# Editing a minibinder against a small RNA 2'-O-methyltransferase

The target is the small RNA 2'-O-methyltransferase of Saliniramus, possibly a single domain of it.

Target sequence: MTNFLHEARFRAVAGVLREAGARRILDLGCGDGDFILHLLDDSQIAAITGVEKDEAALGRLRTRLRDHPLARKVQIIAGDITRPPPGLPQADAIVLVEVIEHLGPGPLQALERVLLRDIAPPLAVITTPNAEMNPLLGVKPGRMRHRDHRFEWDRKRFRAWAEAVAARHGYTLDLTDIAGKHPRFGGASQMAVFARDSSGR

Starting binder: MSKYDLENMSLEEAMENFREQLREHYRERGEEPDEELVERIVDLLREFARKHGIETAGVALSYMLDQAGDSPMLRRLLERLRESLEQ

The two are predicted to dock like this:
Amino acid sequence: MTNFLHEARFRAVAGVLREAGARRILDLGCGDGDFILHLLDDSQIAAITGVEKDEAALGRLRTRLRDHPLARKVQIIAGDITRPPPGLPQADAIVLVEVIEHLGPGPLQALERVLLRDIAPPLAVITTPNAEMNPLLGVKPGRMRHRDHRFEWDRKRFRAWAEAVAARHGYTLDLTDIAGKHPRFGGASQMAVFARDSSGR
Amino acid sequence: MSKYDLENMSLEEAMENFREQLREHYRERGEEPDEELVERIVDLLREFARKHGIETAGVALSYMLDQAGDSPMLRRLLERLRESLEQ
């Protein structure tokens, strides 16, 4: 079920893709395809490839795409995003929507290498929770929003990680509060946009 | 006005939007809304929106409804919202 929080995150990411003119999208950790379905009505988007290791989630996504008039835009690949199968299609942009907080340190480093060294797309967009909003969401001190999260970072910590990653791989970086804009606490999520531009940006 | 366009709603328009979201939570699960509990939650959401803004209230409600999962009983949501007001 779509709600305001999910819609706000999806609109923020889709807005970046639209502004960049991205047409071929790789959705790493696509789950059961909520973001894929959000993108399908956008005529700029020519192809979306979703990569996900959870077969139950992929089964749900395949069911949602059955009889969808735009299903031909979508390719589904079962795989581990930290060690993806060979032959991923070329993409103008890669997105990770609420994915990295599920990874421990080793897998997160592996994902970084896959994403920005091995694939090295012109554009990568990453969203993750902003821990500073947790008290306003009723999350008790010392707790996280979901038991499946390995971390939830405040904005200072996410910035430090994103800046180091961008510098290591030669990407420019833009950071944005998303899914709310509280003047003190930011948004419920935060977004990093990594861009590489041979024309000088 | 779209139900996701909270920035352009008055406070009471937003409260009606939130009330309908709470009612839909019950109906999607085959239940009749507990109107007394719904109104208690809306009263707290009004206070929350006055303190933190309408958009932040909408985000909080969305998160708390996600946490309720398939349960139509929203008493834990009420407790979470009361606790968040202490921030």

All structures and binding outcomes here are computed predictions, not experimental measurements.

## p.Phe48Leu + p.Val59Asn

Binder Phe48, in helix 2, rests on target Leu136, and Val59, in helix 3, on target Phe4. Versus the incumbent, at present the starting design, this candidate is predicted to bind far more weakly. No reliable pose emerges. Shrinking one hydrophobic side chain and making another polar plausibly undermines both contacts.

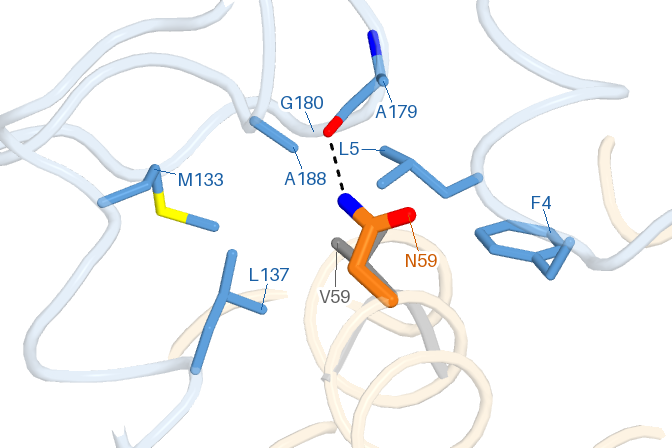
The p.Val59Asn site, with the old side chain gray, the new one orange and target residues, including Phe4 and Leu5, blue. Here and below, any dashes link polar atoms that lie close in one sampled model; the text goes by what most predictions agree on, which may be fewer bonds.

## p.Ser62Trp + p.Ser84Trp

Binder Ser62, in helix 3, touches target Asn3 and Leu5 and hydrogen-bonds to the Phe4 backbone; Ser84, in helix 4, meets target Leu136. The pair is predicted to be strongly unfavorable for binding. The model cannot place the binder with confidence, perhaps because one or both sites lack room for tryptophan.

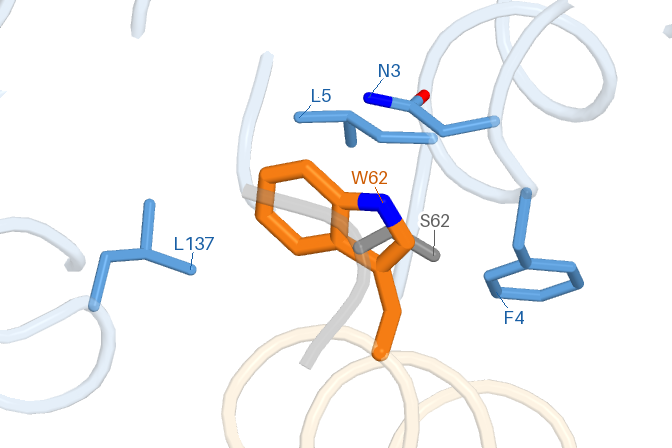
The p.Ser62Trp site with target Asn3, Phe4 and Leu5.

## p.His52Tyr + p.Val59Ile

Binder His52, in helix 2, lies against target Leu136 and His182, hydrogen-bonding to the latter; Val59 touches target Phe4. These edits make for an essentially unchanged binder in the prediction, and the incumbent stays. Tyr52 keeps the packing without the hydrogen bond, while Ile59 also reaches target Leu5 and Ala179. Gains and losses may cancel.

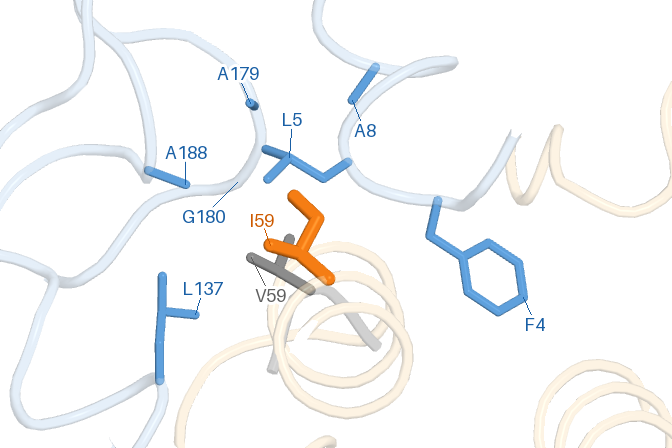
The p.Val59Ile site with target Phe4, Leu5 and Ala179.

## p.His25Phe

Binder His25, in helix 1, has no lasting contact with the target. Predicted binding after this edit is reduced. Phe25 makes none either, but binder Glu55 and Met64 lose packing against the target. The effect seems indirect, and the contacts do not reveal its cause.

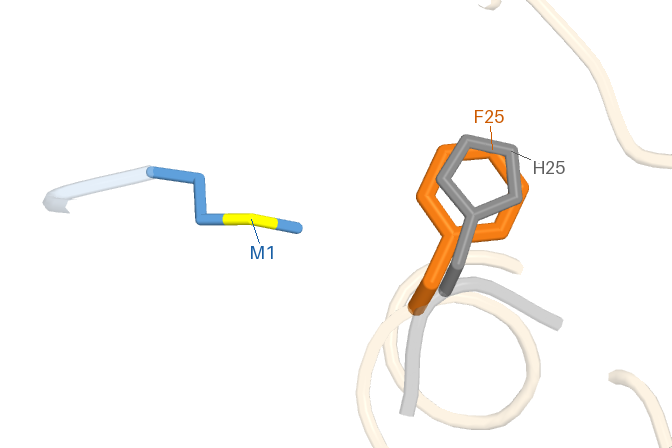
The p.His25Phe site with target Met1.

## p.Glu55Lys

Binder Glu55, in helix 3, sits against target Phe4 and Gly180. Versus the incumbent, the lysine variant is expected to be much the weaker binder. It yields no dependable pose. One possible reason is repulsion between the new positive charge and nearby target Lys181.

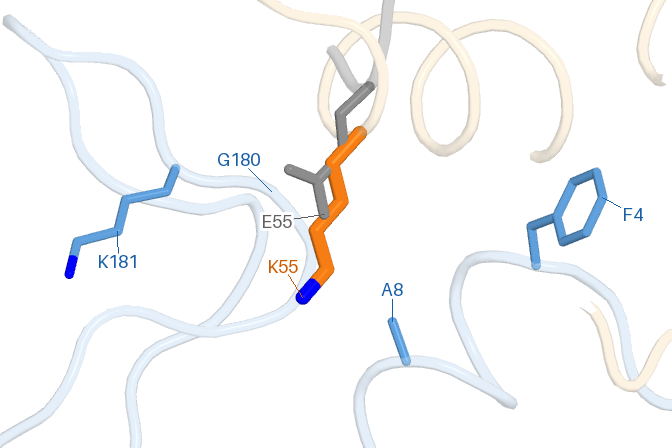
The p.Glu55Lys site with target Phe4, Gly180 and Lys181.

## p.Glu28Phe + p.Tyr63Ile

Binder Glu28, in helix 1, grazes target Met1. Tyr63, in helix 3, spans target Leu137, Val139 and Arg145 and hydrogen-bonds to the Arg145 backbone. The pair is computed to be highly unfavorable for binding. The pose shifts, Phe28 finds no stable partner, and Ile63 reaches only target Leu5 and Leu137. Losing tyrosine's length and hydroxyl is the likelier cause, though the edits are not separated.

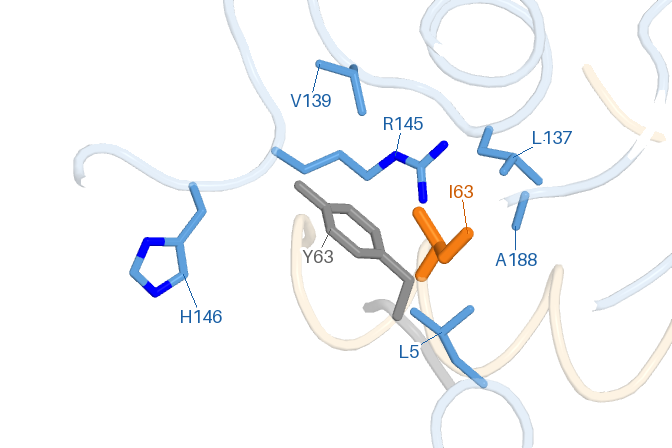
The p.Tyr63Ile site with target Leu5, Leu137, Val139 and Arg145.

## p.Ser84Ala + p.Gln87Val

Binder Ser84 touches target Leu136, and the C-terminal Gln87 touches target Pro135. These edits make for a better predicted binder, which becomes the incumbent. Ala84 keeps its contact, while Val87 covers target Pro135, Leu136 and Phe185. Nonpolar side chains probably suit this hydrophobic patch, although neither edit can be credited alone.

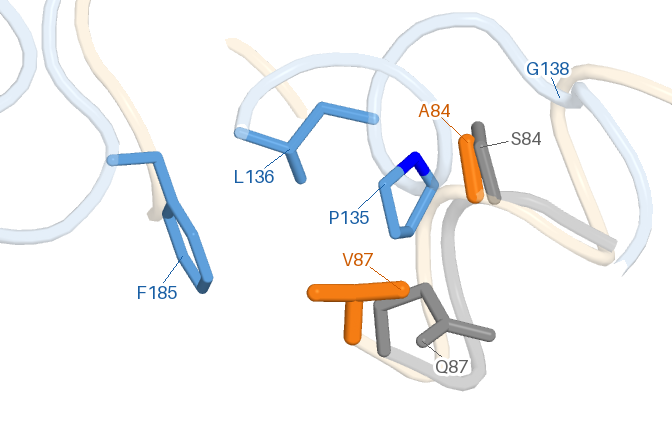
The p.Ser84Ala + p.Gln87Val sites with target Pro135, Leu136 and Phe185.

## p.His52Leu + p.Glu83His

Binder His52 contacts target Leu136 and hydrogen-bonds to His182; Glu83, in helix 4, brushes target Gly138 and Lys140. Modelled binding after these edits is reduced. Leu52 retains only packing on His182, His83 has no persistent contact, and binder Tyr63 loses its hydrogen bond. Since the Tyr52 candidate tolerates losing the bond to His182, the missing ring or the Glu83 edit may matter more.

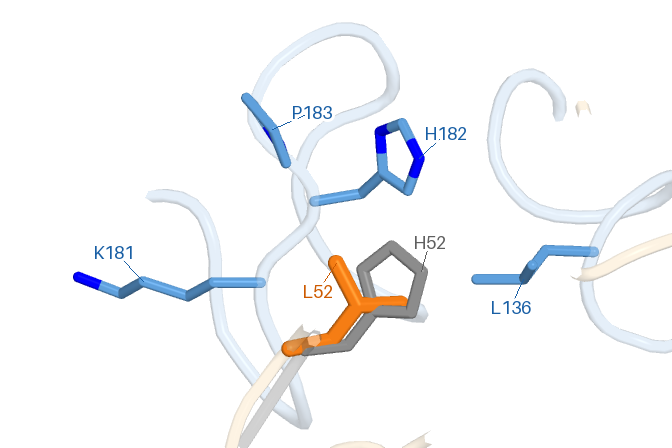
The p.His52Leu site with target Leu136 and His182, the old binder overlaid on the new pose.

## p.Met64Gln

Binder Met64, in helix 3, leans on target Leu137. Versus the incumbent, this candidate is predicted to be the stronger binder, and it takes over. Gln64 hydrogen-bonds to the Leu137 backbone, and binder Glu55 gains a bond to the target Gly180 backbone. Glutamine has similar reach to methionine, but its amide apparently satisfies a polar main-chain group.

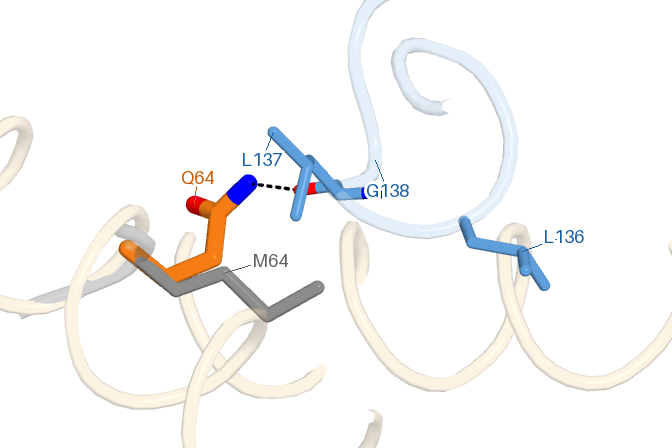
The p.Met64Gln site with target Leu136, Leu137 and Gly138.

## p.Gln67Trp

Binder Gln67, in helix 3, lightly touches target Arg145 and His146. The edit is predicted to be unfavorable for binding. Trp67 only skims Arg145, so the large ring may be left exposed at a polar edge with little packing in return.

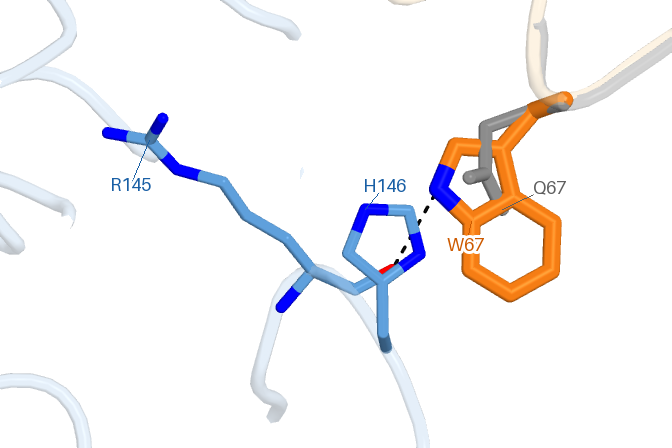
The p.Gln67Trp site with target Arg145 and His146.

## p.Phe48Tyr + p.Glu55Met

Binder Phe48 rests on target Leu136; Glu55 meets target Phe4 and Gly180 and bonds to the Gly180 backbone. The edits make for about the same predicted binding, so the incumbent stays. Tyr48 hydrogen-bonds to the Leu136 backbone, while Met55 only packs against Gly180. One bond may offset the other, and a negative charge at position 55 appears dispensable.

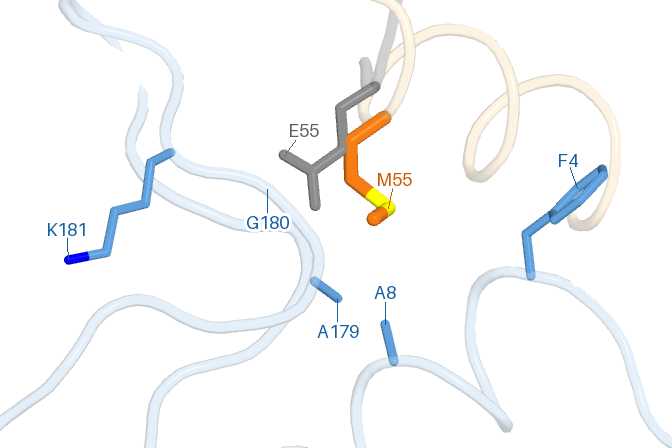
The p.Glu55Met site with target Phe4, Gly180 and Lys181.

## p.Tyr4Asn + p.Tyr63Val

Binder Tyr4, in the N-terminal loop, lies against target Asn3, Phe4 and Glu7 and bonds to the Thr2 backbone. Tyr63 bridges target Leu137, Val139 and Arg145. Computed binding after these edits is sharply reduced. Asn4 scarcely reaches target Phe4, and Val63 keeps only Leu137. Both short side chains give up broad aromatic contacts and a hydrogen bond, so either could be responsible.

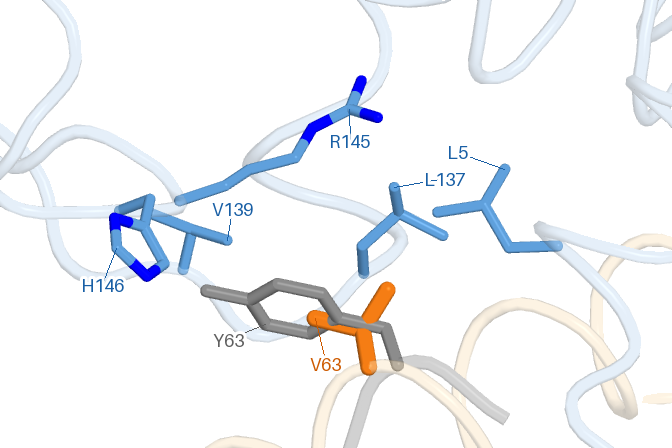
The p.Tyr63Val site with target Leu137, Val139 and Arg145.

## p.Asn17Ala + p.Ser62Gly

Binder Asn17, in helix 1, has no regular target partner. Ser62 touches target Asn3 and Leu5 and bonds to the Phe4 backbone. Versus the incumbent, this candidate is expected to bind more strongly, and it is carried forward. Ala17 grazes target Phe4, and the Gly62 backbone hydrogen-bonds to target Asn3. Binder Phe18 and Gln21 gain packing on target Phe4 and Asn3, respectively. Smaller residues may let the target's N-terminal segment settle closer, though each edit's share is unknown.

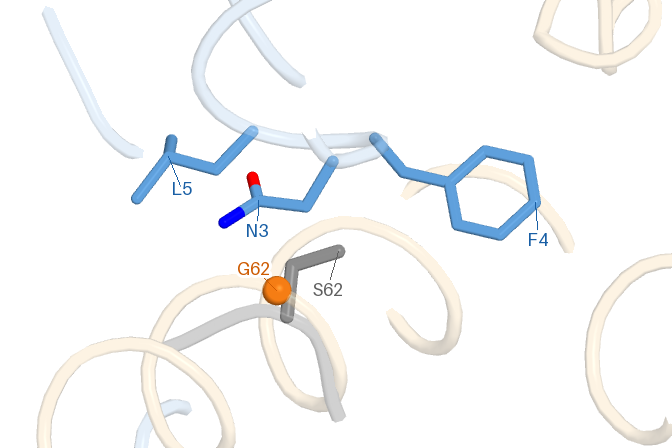
The p.Ser62Gly site with target Asn3, Phe4 and Leu5.

## p.Gln64Ile

Binder Gln64 hydrogen-bonds to the backbone of target Leu137. This edit is modelled as unfavorable for binding. Ile64 cannot form that bond and hardly meets Leu137, and binder Ala60 also loses contact with it. With glutamine ahead of both methionine and isoleucine, the amide seems to be what counts.

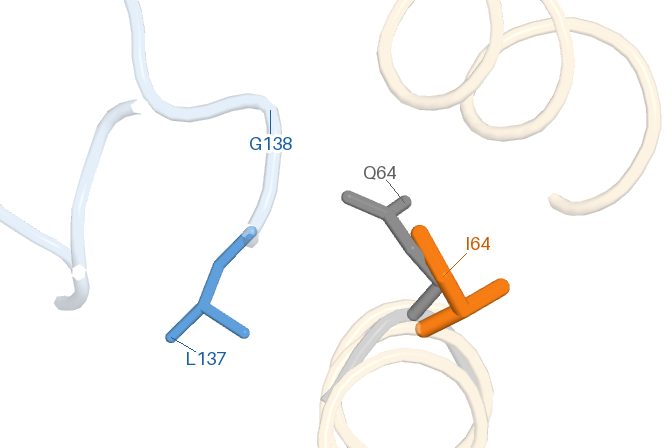
The p.Gln64Ile site with target Leu137 and Gly138.

## p.Ser2Asn + p.Arg80Glu

Binder Ser2, in the N-terminal loop, brushes target Arg11; Arg80, in helix 4, lies against the like-charged target Lys140. The edits make for a roughly unchanged binder by prediction, and the incumbent remains. Asn2 stays marginal, while Glu80 forms a salt bridge with Lys140. That bridge may be worth little because water competes for exposed charges.

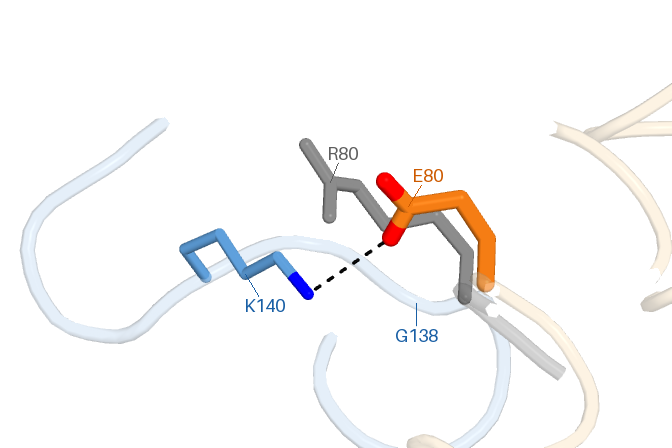
The p.Arg80Glu site with target Gly138 and Lys140.

## p.Val59Phe + p.Arg80Gly

Binder Val59 now sits among target Leu5, Ala179 and Ala188, and Arg80 lies against target Lys140. Predicted binding after these edits is reduced. Phe59 touches target Phe4, Leu5, Ala8, Ala179 and Gly180, but binder Glu55 loses Gly180 and His52 loses its packing on target His182. Gly80 just skims target Gly138. The ring may wedge its neighbors away, or glycine may destabilize helix 4.

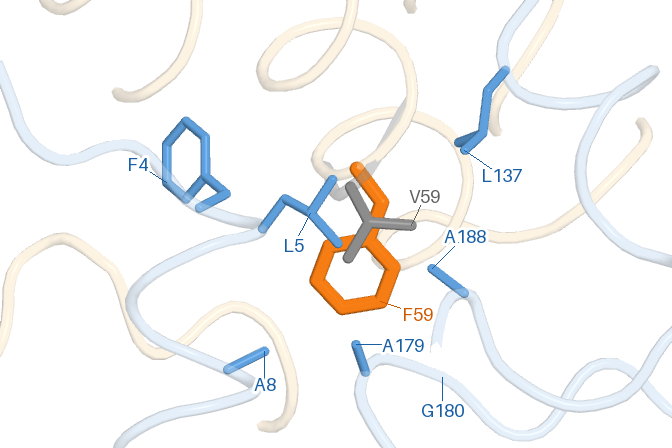
The p.Val59Phe site with target Phe4, Leu5, Ala8, Ala179 and Gly180.

## p.Tyr4Arg + p.Gly58Val

Binder Tyr4 covers target Thr2, Asn3, Phe4 and Glu7; Gly58, in helix 3, grazes target Phe4 and Leu5. Versus the incumbent, this candidate is predicted to be the weaker binder. Arg4 holds no lasting contact. Val58 meets target Phe4, but binder Phe18 loses it. The missing tyrosine ring, crowding by valine, or both could account for the decline.

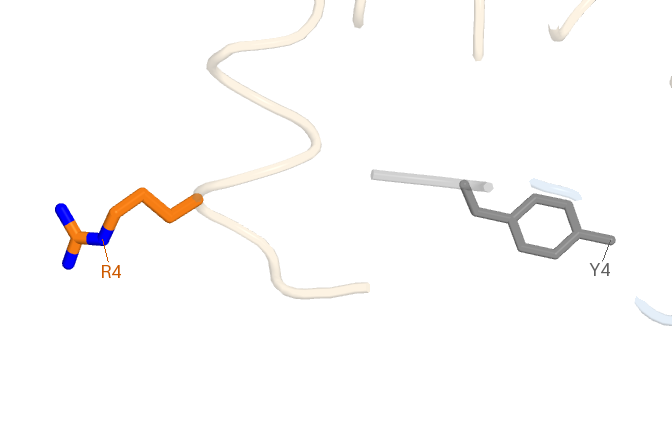
The p.Tyr4Arg site, with the old binder overlaid on the new pose and no target residue near enough to draw.

## The resulting design

The best design carries p.Asn17Ala + p.Ser62Gly + p.Met64Gln + p.Ser84Ala + p.Gln87Val. It is predicted to bind far better than the starting design, with a confidently modelled interface.

Final binder: MSKYDLENMSLEEAMEAFREQLREHYRERGEEPDEELVERIVDLLREFARKHGIETAGVALGYQLDQAGDSPMLRRLLERLREALEV

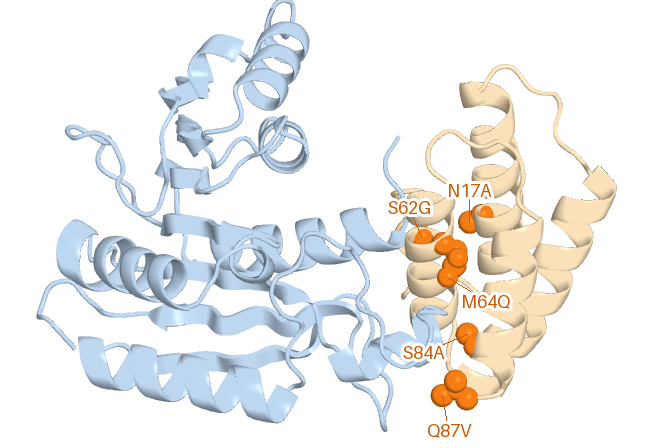
The final complex, with the target pale blue, the binder pale orange and side chains that differ from the start as orange spheres.

## What the target wants from a binder

The predictions favor a close fit around two target regions, though evidence for most positions comes from paired edits. Around target Asn3, Phe4 and Leu5, they favor aromatic binder Tyr4 and Phe18, a compact aliphatic valine or isoleucine at 59, and small residues at 17, 58 and 62. Binder Asp66 adds hydrogen bonds to target Asn3 and His6.

Along target Pro135 to Val139, they favor rings at binder positions 48 and 52, small nonpolar residues at 84 and 87, and Tyr63 reaching across to the target Arg145 backbone. The clearest single gain is binder Gln64, whose amide meets the target Leu137 backbone.

The predictions argue against lysine at binder position 55, phenylalanine at 25, isoleucine at 64 and tryptophan at 67. Less directly, they argue against replacing Tyr4, shortening Tyr63, placing asparagine or phenylalanine at 59, and adding bulk at 62 or 84. A salt bridge to target Lys140 brings no evident predicted gain.